Student: One tyrosine on this target, a 4-vinyl reductase 4VR domain-containing protein, is surrounded by side chains from both helices of a minibinder.

The target sequence is: MIEKVGYFLGKLVKVEDGLSGLKKGFEKFFNELKEFQDFEFSAKITEDKLITKSKCPIHKYFGFYCDKFCLSFVEGFARAYGVTKVRRVERQPKSDYCVFEFEI

The starting binder is: NVPDYSEKEFKEAAQFLVNLFRDMVRHMIERTRREKKQGKLTKEEVKEVIKIMRGIMRFFKFIAYQKGQGNVFKEFDKEFDDFVKEVRKIAKQ

Predicted starting complex, target first:
Amino acid sequence: MIEKVGYFLGKLVKVEDGLSGLKKGFEKFFNELKEFQDFEFSAKITEDKLITKSKCPIHKYFGFYCDKFCLSFVEGFARAYGVTKVRRVERQPKSDYCVFEFEI
Amino acid sequence: NVPDYSEKEFKEAAQFLVNLFRDMVRHMIERTRREKKQGKLTKEEVKEVIKIMRGIMRFFKFIAYQKGQGNVFKEFDKEFDDFVKEVRKIAKQ
């Protein structure tokens, strides 16, 4: 179900397919989220990968949910753009940021 | 490309978010009770947990808003209002 929610939101903000579209989609989405939570978010495309970095205030209280729901959410979001390879390569609190990599 | 979601699927997703929010509220209340019993619950912590849950509620409502799920908004508001009352009650004990 969380994957379906991610897909819905990805589609809602989509203006184009692919990694470039997904970058714009995440940027739009997280800009809206800043009204509700103190997220830090950045994204860049390098070597045919989209790399996202986020710092989330929710992790302190709901870290056990991060493993089950956060990855599924971004997988669904990415699928709306035709991006099917998603990995979480770094995770709070061991890292300062949660880092995801996205590939077609 | 990828299939669109049907109206039924949007309604199911919105109800899922309400249920998830209820579960998150339950976990936060349990955490707050444990911290109170341990003498670790400060006024600053109470303010922070309310802020965090409000943000989660607003995010889930933003998702649900996109498809006009108005009755789902009332469920979110009720769960959050009950959460705030319970956390403040715990803090006074």

Tutor: That is target Y61. The binder also covers a helix bearing F8 and a patch around F36. All structures and binding effects here are computed, so they may be mistaken.

Student: What about E9S/R58K? Binder E9 grazes target K4, and binder R58 rests on target F36.

Tutor: The pair is predicted to be tolerated, with no gain. S9 has no steady contact, while K58 still meets F36, probably because lysine offers a similar aliphatic stem. The baseline, our best design so far, remains the starting one.

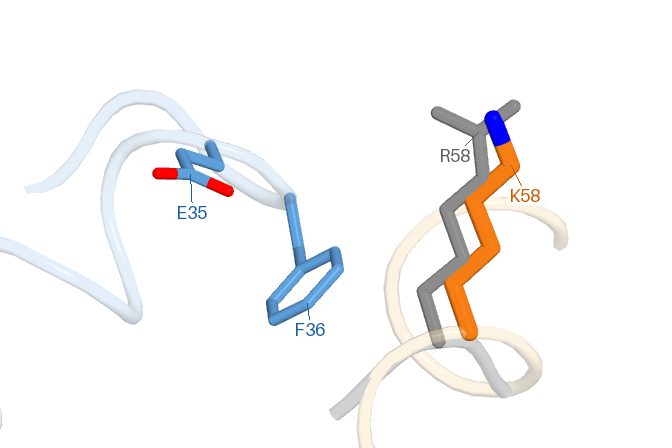
R58K near target E35 and F36, with the old side chain gray, the new one orange and target residues blue. Here and below, any dashes link polar atoms that lie close in one sampled model; the text counts only contacts that most of the models share.

Student: And A13R/M28I/R31Y/E48Q? Binder A13 brushes target M1 and V5. M28, R31 and E48 all touch target Y61, with M28 also meeting F62 and E48 forming a salt bridge to K60.

Tutor: Predicted affinity is far lower, and the candidate is dropped. It cannot be placed reliably on the target, so its contacts are unknown and no single change can be blamed.

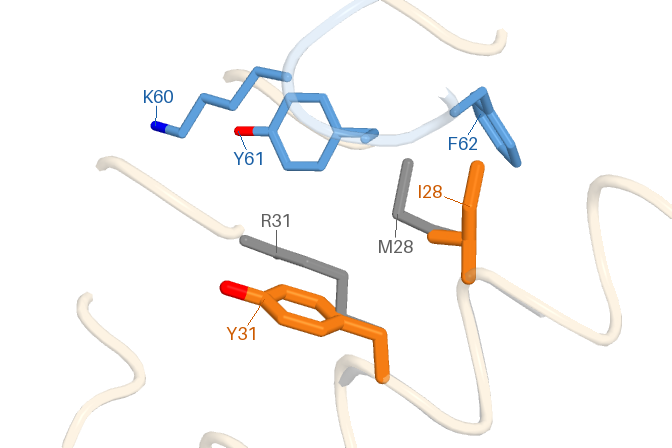
M28I/R31Y laid onto the earlier design's pose, beside target K60, Y61 and F62.

Student: What does V49Q do? That valine, in the binder's second helix, lies against target Y61.

Tutor: It outperforms in silico and becomes the baseline. Q49 still touches Y61, while contacts shift elsewhere: binder I52 gains target F62, for instance, and binder I56 loses it. The helices may settle differently, but the contacts give no clear explanation.

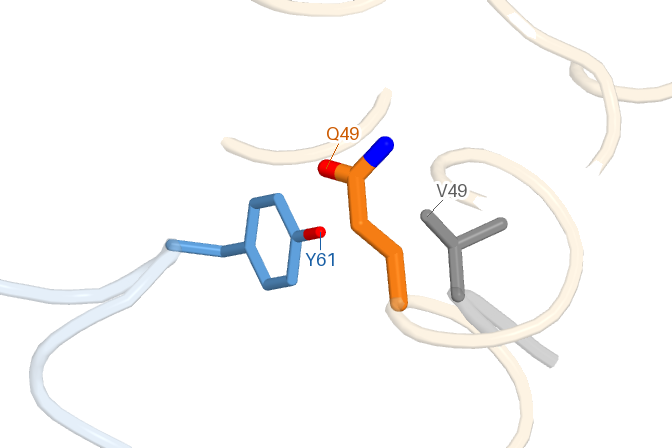
V49Q beside target Y61.

Student: How about F62W/K67M? In the baseline, binder F62 only skims target E32, and binder K67 leans on L12.

Tutor: Predicted affinity is much higher, and both changes are carried forward. W62 reaches target L9, L12, E32 and F36, while M67 lies on V5 and F8. The larger ring plausibly fills spare room, and methionine brings an uncharged chain to a greasy surface. Their separate contributions are unknown.

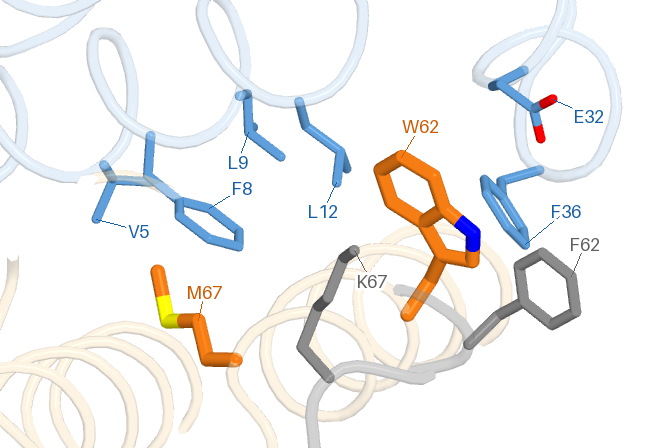
F62W/K67M among target V5, F8, L9, L12, E32 and F36.

Student: Does K11R matter? Binder K11, in the first helix, has no lasting target contact.

Tutor: Predicted affinity is essentially unchanged, so lysine stays. Arginine keeps the charge and finds no partner either.

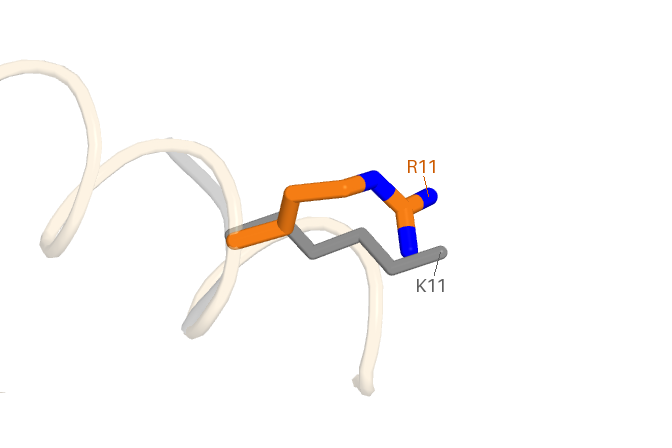
K11R, with no target residue near enough to draw.

Student: What happens with I63D? Binder I63 nestles against target V5 and L9.

Tutor: That is predicted to be damaging, and isoleucine stays. D63 loses V5 and hardly reaches L9. A short, charged side chain probably covers this hydrophobic patch poorly and is costly to strip of water.

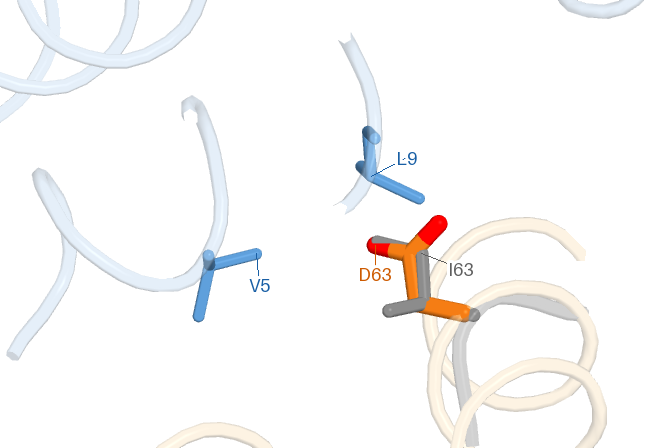
I63D beside target V5 and L9.

Student: And E35D, where the binder's first helix makes no steady contact?

Tutor: It performs about like the baseline in silico and isn't adopted. The shorter acid is likewise out of touch with the target.

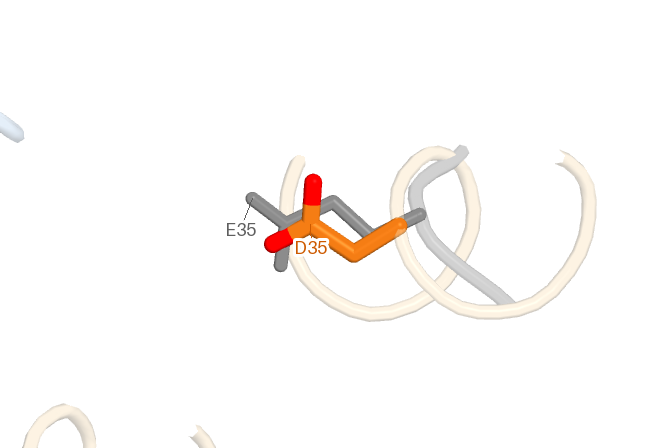
E35D, with no target residue close enough to show.

Student: What of E12A/M67Y? Binder E12 grazes target M1, and M67 touches V5 and F8.

Tutor: The candidate underperforms in silico and is set aside. A12 still grazes M1, while Y67 keeps F8 but loses V5. The stiff ring may fit less well than flexible methionine, though removing the glutamate could also matter.

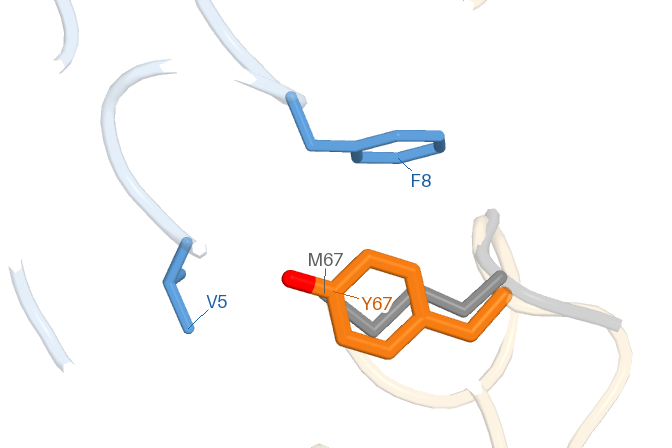
M67Y near target V5 and F8.

Student: How does R31Y/Q66N fare? Binder R31 touches target Y61 and hydrogen-bonds to the K60 backbone. Binder Q66 sits against F8 and L12.

Tutor: Predicted affinity holds level, and so does the baseline. N66 keeps both neighbours, and Y31 keeps Y61 without the hydrogen bond. Binder H27 gains a bond to the Y61 backbone, which may compensate.

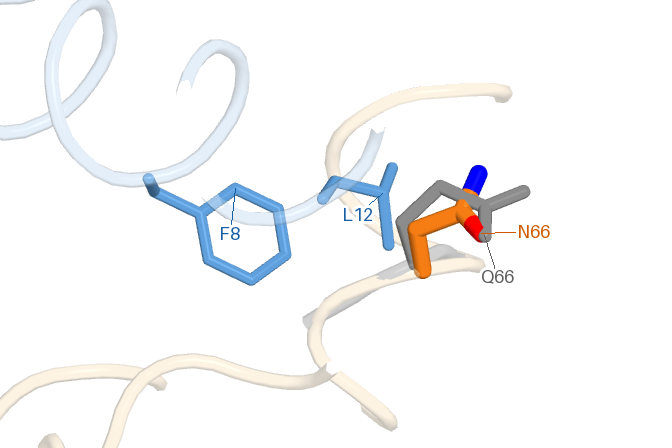
Q66N beside target F8 and L12.

Student: And Q49I/I52F? Both binder residues touch target Y61. I52 also meets P57 and I58 and has a backbone hydrogen bond with Q37.

Tutor: These are predicted to be tolerated, without earning a place. I49 stays on Y61, and F52 adds packing against target Q37 and F62. However, binder E45 loses its bonds to K60 and Y61, and R31 its bond to K60, so gains and losses may cancel.

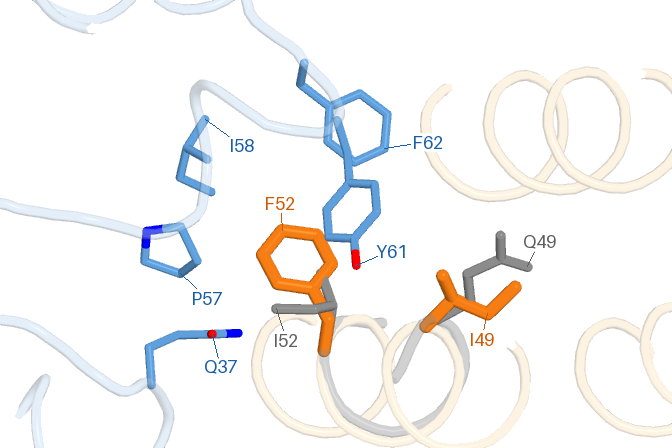
Q49I/I52F with target Q37, P57, I58, Y61 and F62.

Student: What about V2L, in the binder's opening loop? The valine currently has no steady partner.

Tutor: Predicted affinity barely moves, and valine remains. L2 does reach target F8 and L12, but contacts from a potentially mobile chain end may be worth little.

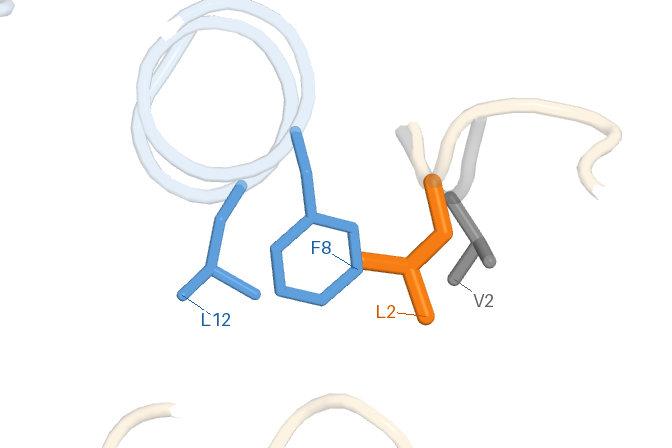
V2L near target F8 and L12.

Student: Take N1E/E9S/F59L/M67F. Binder N1 brushes target K11, L12 and K14, and E9 now forms a salt bridge with K4. F59 lies on F29, L33 and F36, and M67 on V5 and F8.

Tutor: Predicted affinity is lower, so none is kept. E1 just brushes target R79, S9 trades the salt bridge for contact with F8, and L59 loses F36. F67 adds L12, but binder I63 loses V5. The losses may outweigh the additions, though no change is isolated.

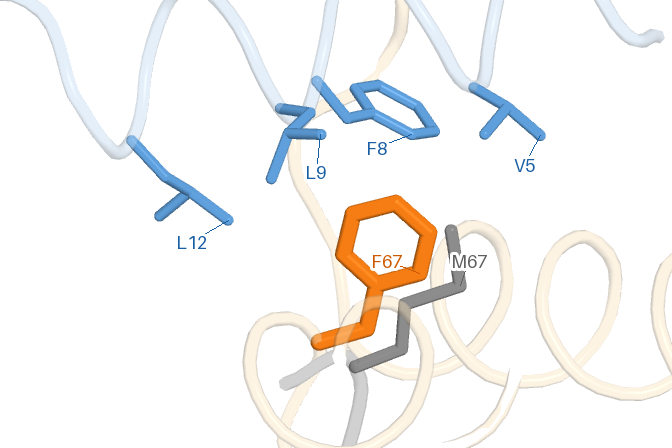
M67F among target V5, F8, L9 and L12.

Student: What about M24H/E45K/I63M/M67R? Binder M24 touches target F62 and Y65. E45 pairs with K60 and both hydrogen-bonds to and rests on Y61. I63 covers V5 and L9, and M67 covers V5 and F8.

Tutor: This is predicted to be severely damaging and is discarded. H24 keeps its neighbours, but K45 loses all steady contact, and neither M63 nor R67 reaches V5. Reversing the charge near K60 while adding polarity at hydrophobic surfaces probably compounds the cost.

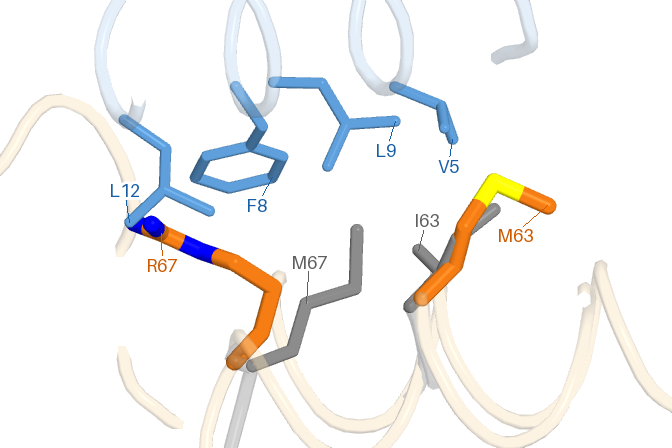
I63M/M67R near target V5, F8, L9 and L12.

Student: And E45R/M67S, starting from those same contacts with K60, Y61, V5 and F8?

Tutor: It underperforms in silico, leaving the baseline in place. R45 puts a positive charge beside target K60, and little S67 touches only F8. Binder E48 picks up bonds to K60 and Y61, apparently not enough. Repulsion, reduced packing or both could be responsible.

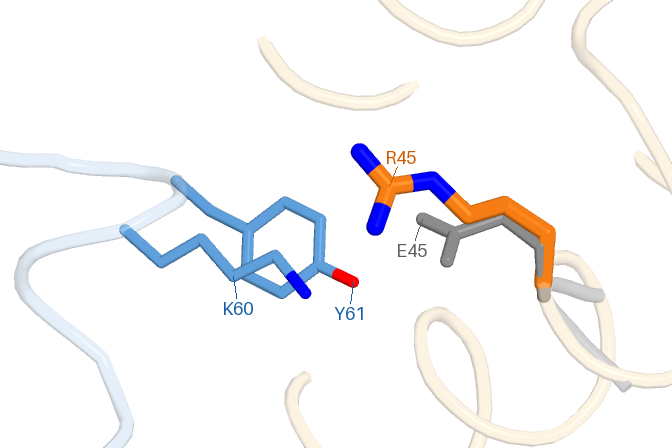
E45R beside target K60 and Y61.

Student: How does F59W/Q66Y compare? Binder F59 sits on target F29, L33 and F36, and Q66 on F8 and L12.

Tutor: Predicted affinity is lower, and the pair is left behind. W59 exchanges F36 for target I58. Y66 leaves F8, touches L9, L12 and V13, and hydrogen-bonds to K28. Binder P3, Y5 and H27 each lose a contact while others form, suggesting that the extra bulk shifts the fit.

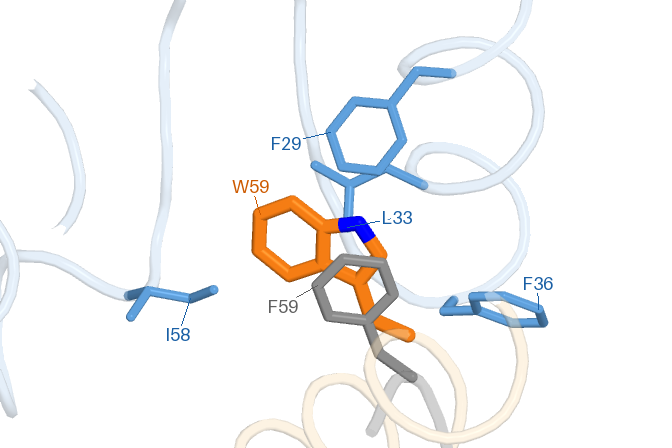
F59W among target F29, L33, F36 and I58.

Student: What about R31Y alone, replacing the arginine that touches target Y61 and bonds to the K60 backbone?

Tutor: It is predicted to be tolerated, though no better, so arginine stays. Y31 still lies against Y61, and the hydrogen bond seems dispensable. That points to the other changes in A13R/M28I/R31Y/E48Q as likelier culprits, although the baseline then was different.

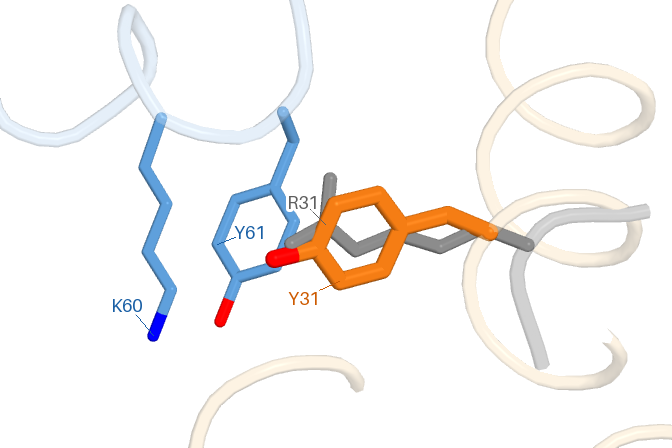
R31Y beside target K60 and Y61.

Student: And Y5W/F10Y/N19D/Q66N? Binder Y5 touches target K4, F10 touches F8, N19 has no steady partner, and Q66 meets F8 and L12.

Tutor: The combination is predicted to be advantageous and becomes the baseline. W5 spans K4 and F8, Y10 and N66 keep their predecessors' contacts, and D19 stays free. Binder N1 gains a backbone hydrogen bond with target L12, while M67 loses V5. Better coverage of F8 may help, but no one change can take the credit.

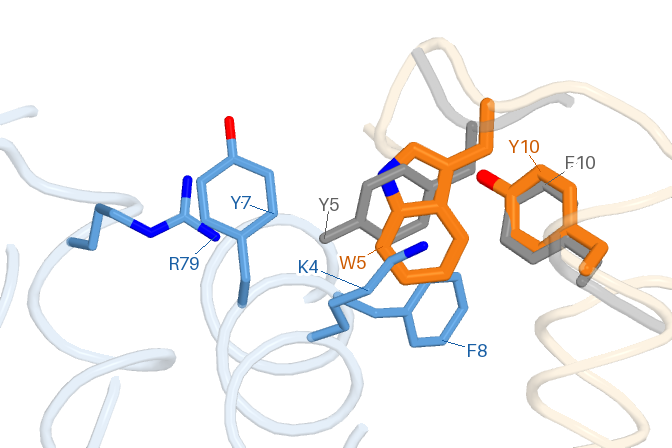
Y5W/F10Y with target K4, Y7, F8 and R79.

Student: Which design is best overall?

Tutor: That one, with predicted affinity far higher than the start and a confidently modelled interface. It carries Y5W/F10Y/N19D/V49Q/F62W/Q66N/K67M.

Its sequence is: NVPDWSEKEYKEAAQFLVDLFRDMVRHMIERTRREKKQGKLTKEEVKEQIKIMRGIMRFFKWIAYNMGQGNVFKEFDKEFDDFVKEVRKIAKQ

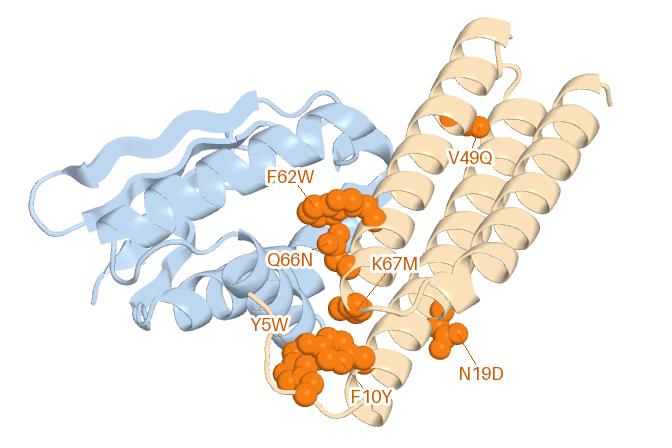
The final complex, with the target pale blue, the binder pale orange and side chains that differ from the start as orange spheres.

Student: So what does this target want from a binder?

Tutor: The predictions favor hydrophobic cover over target V5, F8, L9 and L12, continuing to F29, L33 and F36. On the binder, that means aromatics at 5 and 10, phenylalanine at 59, isoleucine at 63, and tryptophan at 62 together with methionine at 67. A modest amide at 66 fits alongside them.

Around target K60 and Y61, they favor an acid at binder 45 and glutamine over valine at 49, while 31 accepts arginine or tyrosine. Binder L20, M24, M28, I52 and I56 supply nonpolar packing across target I58, F62, Y65 and F69, though none is tested alone.

The clearest thing to avoid is aspartate at 63. Positive charge at 45, replacing F59 or M67, and tyrosine at 66 also accompany lower predicted affinity, but only in combinations. Conservative swaps away from the interface bring no predicted gain, and extra contacts do not guarantee one.